Q: The target is a bacterial cyclase, with this sequence: MIANLVAVAIRASREVVIEAPPEVIVEALADMDAVPSWSSVHKRVEVVDTYSDGRPHHVKVTIKVAGIVDTELLEYHWGPDWVVWDAAKTAQQHGQHGEYNLRREDNDKTRVRFTLTVEPSAPLPAFWVNIARKKILHAATEGLRKQVVGRRRFTSG

The starting nanobody, numbered sequentially along its chain, is: QVQLVESGGGMVQPGGSLRLSCAASGFGFYLLGMSWVRRAPGKGPEWVSTIQEVGNSTDYADSVKGRFTISRDNAKNTLYLQMNSLKPEDTALYYCAKIYGYWRPRIYYWGQGTQVTVSS

Predicted structure:
Amino acid sequence: MIANLVAVAIRASREVVIEAPPEVIVEALADMDAVPSWSSVHKRVEVVDTYSDGRPHHVKVTIKVAGIVDTELLEYHWGPDWVVWDAAKTAQQHGQHGEYNLRREDNDKTRVRFTLTVEPSAPLPAFWVNIARKKILHAATEGLRKQVVGRRRFTSG
Amino acid sequence: QVQLVESGGGMVQPGGSLRLSCAASGFGFYLLGMSWVRRAPGKGPEWVSTIQEVGNSTDYADSVKGRFTISRDNAKNTLYLQMNSLKPEDTALYYCAKIYGYWRPRIYYWGQGTQVTVSS
């Protein structure tokens, strides 16, 4: 009997509180041209097509994390307080699912939960996974927060 | 591209059985929980059953408990619904669906559906 091998899914998640309402944060996430400027792991981002309301639908991204480069086609779905994407198989991964979930807090602040699950095409060393997780989580949370807060300060000046 | 394709529907007499399949492609199937949802004529969608991505954690609507069994084959990227002891009120268009969300689960992908008709 040949046993099926299943790659271990890698899950990363983190919360951040951003001083902006959810709609401002969703708009920042939708501004795909700006993503390489605030996310150190995104080298190129290209919107392939959009929904009728102008939201990105398919997005081609080039990711570089800890020396590994991957080009991915993401299919995005959008709501007023959430963003979800899925990636098809690449040479580096069998699949990817990512989410931003947003919950407004009392004042002009939003609690943002980032979750990413990736099935790598081959097992990865634990030290590499730890480094990659840290870089991805920092970009997805603190990187986003700085972009959102920086845009608001610039437009107020 | 993400695709969900349901099959296995048909006409059956009350008390009969059918097995629905849902072929998934374009995403990491085993990374996500999956659901069956049905839409009876003139009604809105009704949740039927959910299965989590890796475990035997399943849940069912009260109207189908004991009669329906959800399962998945992650090696084949396929979701199943075994329907036994079918009743006329089970007549509906059956969809498979992807689940996402953190604070509350949401369904955002639906297949085109497969028709189940239970009549004498």

A: All structures and binding effects discussed here are predicted by computation, not measured in a laboratory.

Q: The first mutation is G to R at position 28, in CDR1, where the glycine only grazes target A87 and G95. Should this variant be considered a downgrade from the parent sequence?

A: Yes, a predicted downgrade, so G28 stays. The variant has no reliable modelled pose, which leaves the cause unclear.

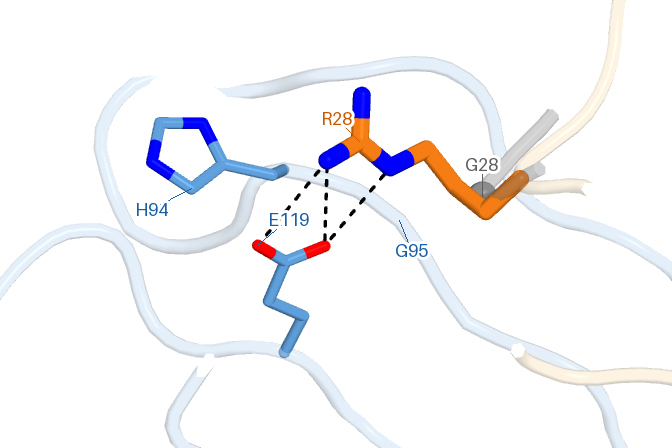
G to R at position 28, with the old residue in gray, the new one in orange, and target H94, G95 and E119 in blue. Only one of the repeated predictions is pictured each time, with dashes for its possible hydrogen bonds; the description keeps to bonds found in a majority of the models.

Q: Binder E53, in CDR2, forms a salt bridge with target R11. How would E to P at position 53 change the interaction?

A: It is predicted to weaken it, and the parent sequence is kept. The proline cannot be placed with confidence, but losing the only acidic partner of R11 in this parent is a plausible cost.

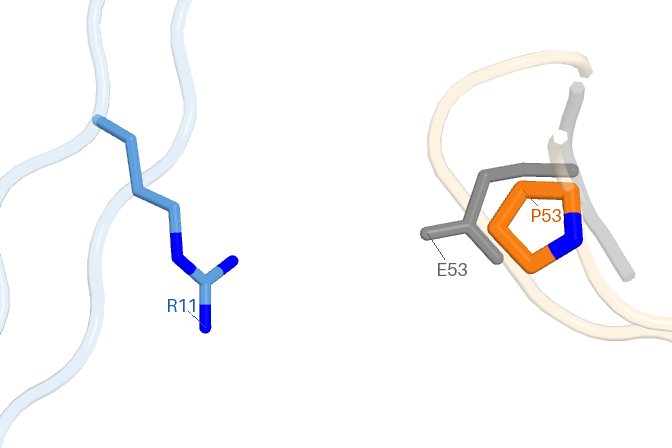
E to P at position 53, shown with target R11.

Q: In CDR1, Y30 lies against target E119 and hydrogen-bonds to it. Is complex formation favoured or disfavoured by Y to S at position 30?

A: Neither; predicted formation is about the same, and the parent stands. Serine makes only marginal contact with E119, suggesting that the ring and its hydrogen bond add little net benefit.

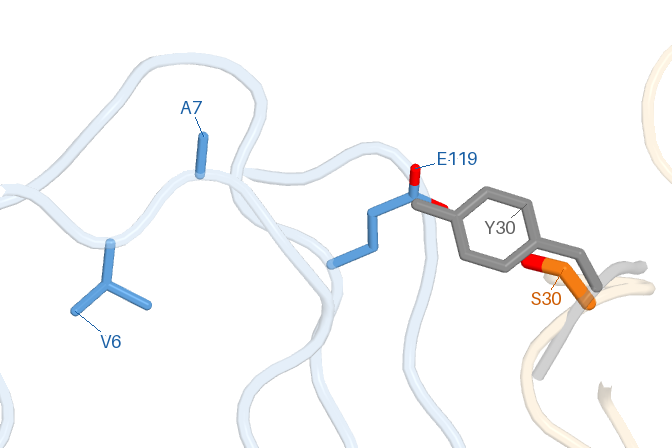
Y to S at position 30, with target V6, A7 and E119.

Q: Binder L32, also in CDR1, rests against target H97. Is L to D at position 32 a downgrade?

A: Yes, a large predicted downgrade, so it is dropped. No dependable pose emerges. Aspartate probably gives up the nonpolar contact with H97 while bringing negative charge near target D86.

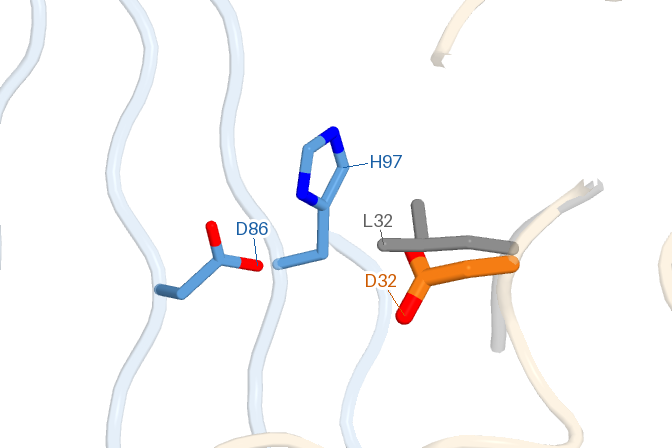
L to D at position 32, laid onto the parent's pose, with target D86 and H97.

Q: How would G to Y at position 26 change the interaction? This CDR1 glycine just brushes target A87 and A88.

A: It likely wouldn't change it, and G26 is retained. The modelled tyrosine scarcely reaches target D86, so its ring seems to find little useful surface.

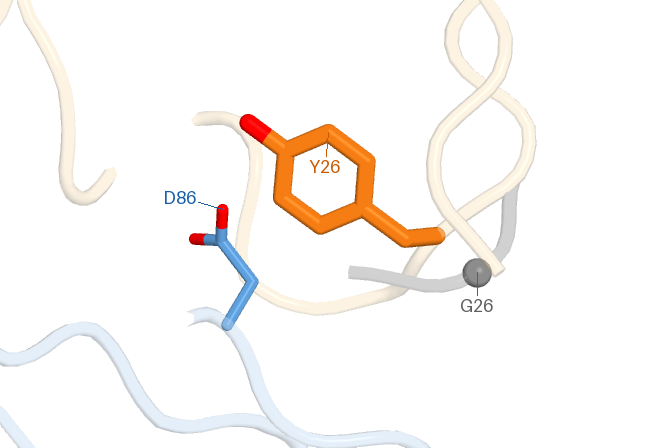
G to Y at position 26, with target D86.

Q: L31 in CDR1 sits against target G95, Q96 and T117. Does L to T at position 31 favour or disfavour the complex?

A: Neither, by prediction, so the parent keeps leucine. Threonine holds on to Q96 and T117 but loses G95, while binder Y30 picks up target A9. A smaller side chain apparently preserves enough packing.

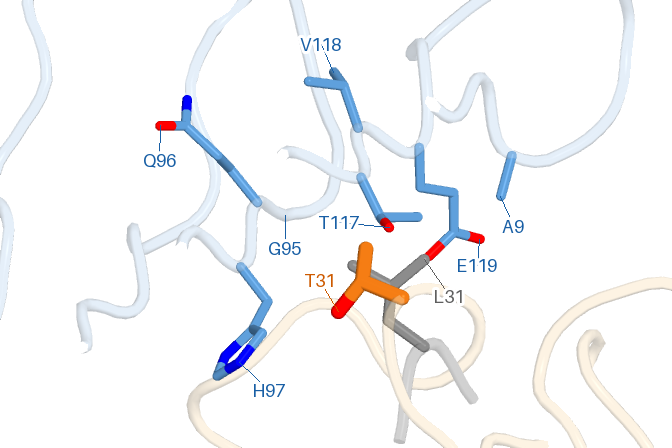
L to T at position 31, with target residues including A9, G95, Q96 and T117.

Q: In CDR3, W103 contacts target N101, L102, R103, R111 and R113. Should W to Y at position 103 count as a downgrade?

A: Yes, a severe one in the predictions, and W103 stays. There is no trustworthy pose to inspect, but tyrosine's single ring may be too small to cover the strand surface that tryptophan spans.

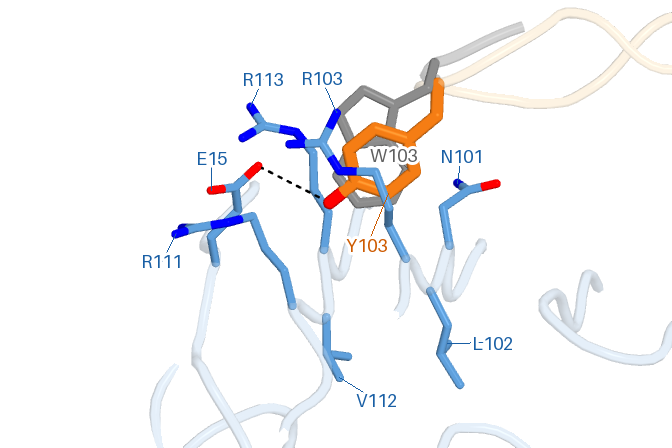
W to Y at position 103, with target residues including N101, L102, R103, R111 and R113.

Q: Binder G101, in the same loop, makes a backbone hydrogen bond to target E99. What would G to Y at position 101 do to the interaction?

A: It is expected to weaken it greatly, so the parent is unchanged. The variant's placement is uncertain. Glycine allows close approach and unusual backbone angles, and a bulky ring could compromise either.

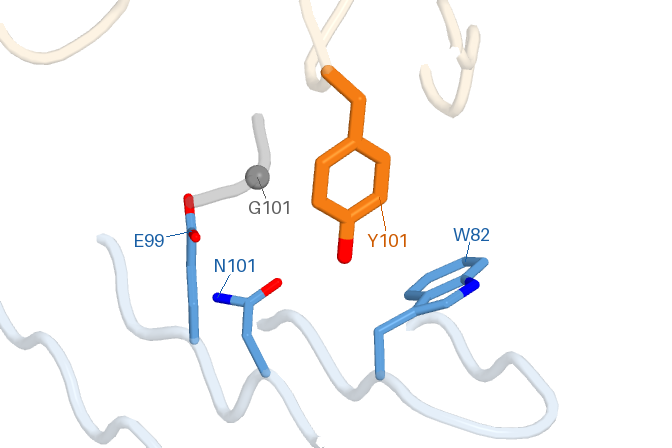
G to Y at position 101, laid onto the parent's pose, with target W82, E99 and N101.

Q: The next variant combines Y to S at position 30, L to Y at position 32 and N to D at position 56. In the parent, Y30 packs and hydrogen-bonds with target E119, L32 touches target H97, and N56 in CDR2 has no lasting contact. Is complex formation favoured or disfavoured?

A: Strongly favoured in the predictions, and this becomes the parent sequence. S30 hydrogen-bonds to E119, Y32 keeps the H97 contact and adds a hydrogen bond to target D86, and D56 forms a salt bridge with target R11.

The pose also shifts. Binder L31 gains target V118 and E119, and binder R104 pairs with target D81, while binder K98 loses its bridge to D86 and binder Y108 leaves target H77. The new polar contacts may explain the gain, but no single mutation can be credited; serine at 30 was neutral alone.

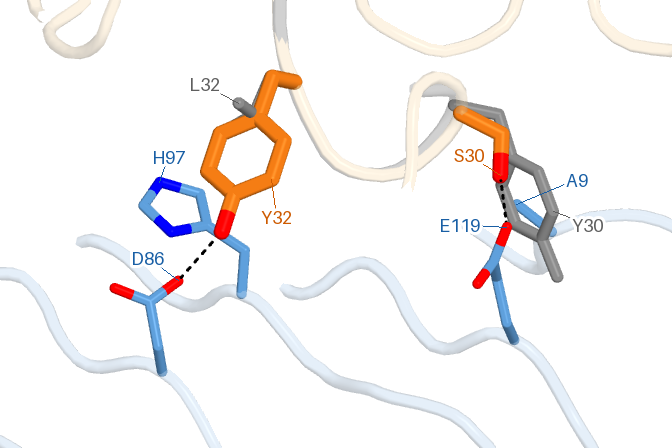
Y to S at position 30 and L to Y at position 32, with the old binder laid onto the new pose beside target A9, D86, H97 and E119.

Q: Now take L to Y at position 31, Q to D at position 52 and W to H at position 103 together. L31 touches target G95, Q96 and T117 through E119; Q52 in CDR2 packs and hydrogen-bonds with target R11; W103 covers its patch around target R103 and R111. Is this a downgrade?

A: Yes, a large computed downgrade, and none is carried forward. Without a credible pose or separate variants, the blame cannot be divided, though shrinking W103 is a suspect given the tyrosine result there.

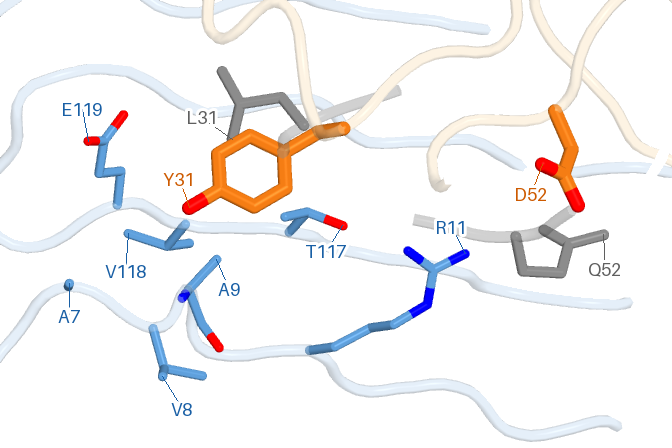
L to Y at position 31 and Q to D at position 52, with target residues including A9, R11, T117 and E119.

Q: In the current parent, E53 contacts target R11 and T117, salt-bridges to R11 and lies near the negative charge of target E99. How would E to P at position 53 change the interaction here?

A: It is predicted to strengthen it, and P53 joins the parent sequence. Proline keeps the packing against R11 and T117 without repelling E99. Binder D56 now pairs with R11, which may make the glutamate dispensable where earlier it was not.

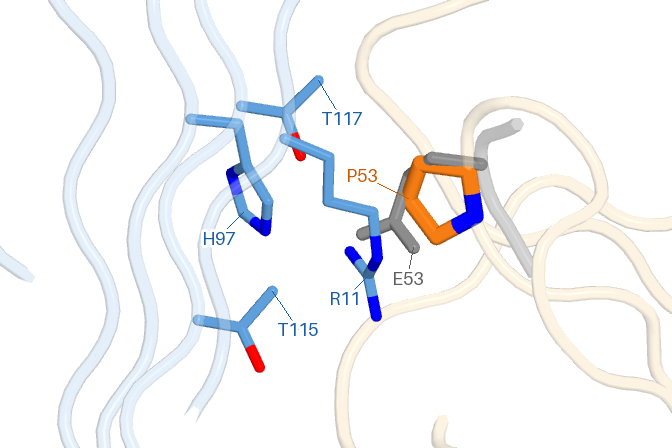
E to P at position 53, with target R11, H97, T115 and T117.

Q: Y102 in CDR3 lies against target N101 and R113, with a backbone hydrogen bond to N101. Is the complex favoured or disfavoured by Y to R at position 102?

A: Heavily disfavoured, as predicted, so Y102 remains. No pose is convincing, but the mutation plausibly sacrifices aromatic packing and puts a positive charge beside R113.

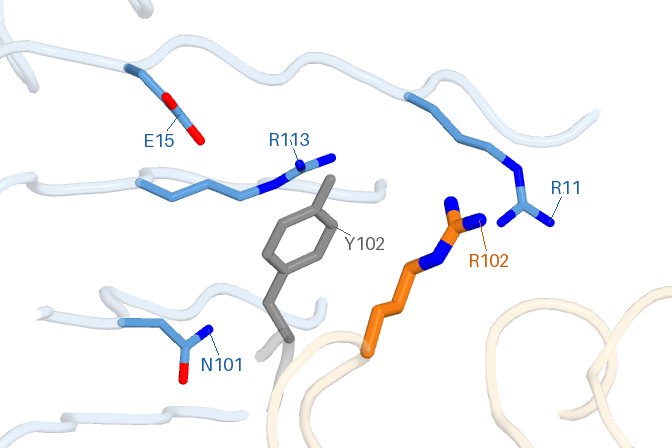
Y to R at position 102, with target R11, E15, N101 and R113.

Q: Binder P53 rests on target R11 and T117. Is P to I at position 53 a step down from the parent?

A: Yes, a predicted step down, and proline is kept. Isoleucine touches R11 but not T117, and binder V54 loses target A9, although binder Y108 gains a hydrogen bond to target D86. Proline's rigid ring may hold CDR2 in a better-fitting shape in this parent.

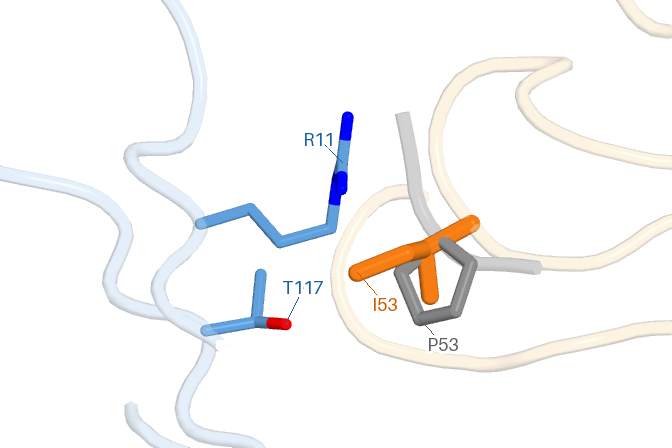
P to I at position 53, with target R11 and T117.

Q: Binder G28 now makes glancing contact with target E119. How would G to R at position 28 affect the interaction in this setting?

A: It would strengthen the modelled interaction, and R28 enters the parent sequence. Arginine lies against target H94 and E119 and forms a salt bridge with E119. The same mutation hurt the starting design, so the shifted pose or altered neighbours probably make this pairing accessible.

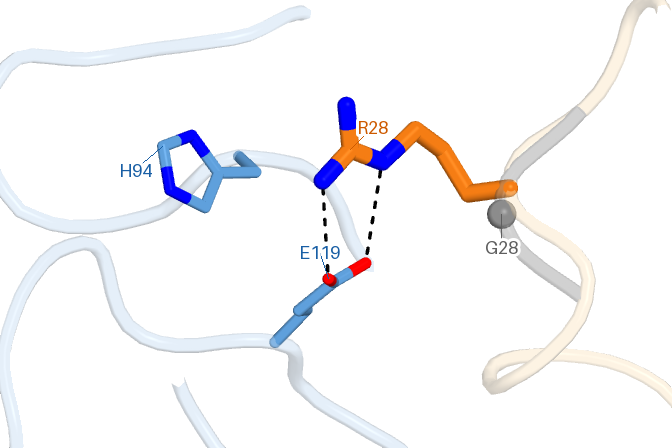
G to R at position 28, with target H94 and E119.

Q: Consider V to E at position 54, Y to S at position 102 and Y to S at position 108. V54 in CDR2 touches target A9 and R11; in CDR3, Y102 engages target N101 and R113, and Y108 meets target H97. Is complex formation favoured or disfavoured?

A: Sharply disfavoured by prediction, so the parent stands. The variant cannot be positioned reliably. Removing two aromatic rings and charging a nonpolar contact probably costs packing, but the individual effects are unresolved.

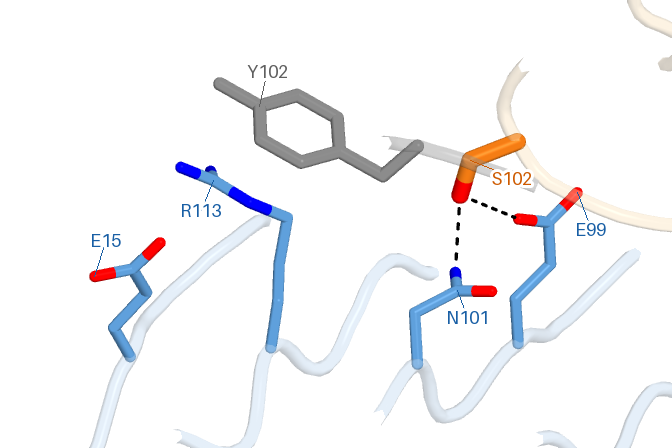
Y to S at position 102, with target E15, E99, N101 and R113.

Q: Which design ranks best overall?

A: The one carrying R28, S30, Y32, P53 and D56. Its predicted binding is far better than the starting design's, and its interface is modelled with confidence. Its sequence is: QVQLVESGGGMVQPGGSLRLSCAASGFRFSLYGMSWVRRAPGKGPEWVSTIQPVGDSTDYADSVKGRFTISRDNAKNTLYLQMNSLKPEDTALYYCAKIYGYWRPRIYYWGQGTQVTVSS

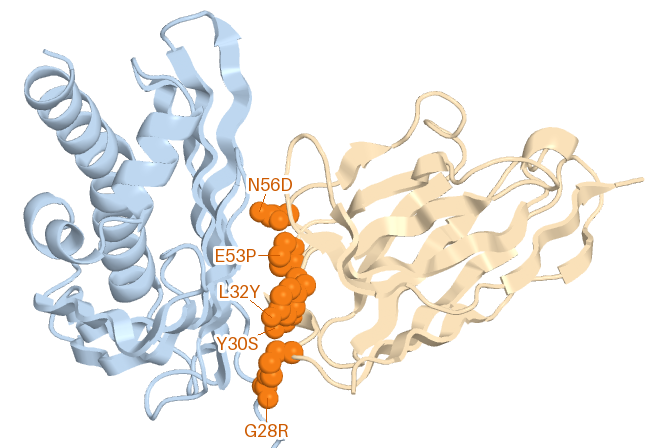
The whole final complex, with the target pale blue, the binder pale orange and side chains that differ from the start as orange spheres.

Q: What does this target want from a binder?

A: The predictions favour aromatic packing across its strands, supported by complementary charges. In CDR3, that means glycine at 101 for a close backbone contact with target E99, tyrosine at 102 and broad tryptophan at 103. Binder Y100 covers target W82 and V84, and binder R104 and R106 pair with target D81, though no variant tests those three.

In CDR1, they favour arginine at 28 facing target E119 and tyrosine at 32 reaching target D86 and H97, while positions 26, 30 and 31 tolerate the single mutations tried. In CDR2, they favour Q52, P53, V54 and an acidic D56 around target R11. Y32 and D56 are supported only as part of a combination, and R28 and P53 help only in parents that already carry it.

The predictions argue against aspartate at binder position 32, bulk at 101, positive charge at 102 and a smaller ring at 103.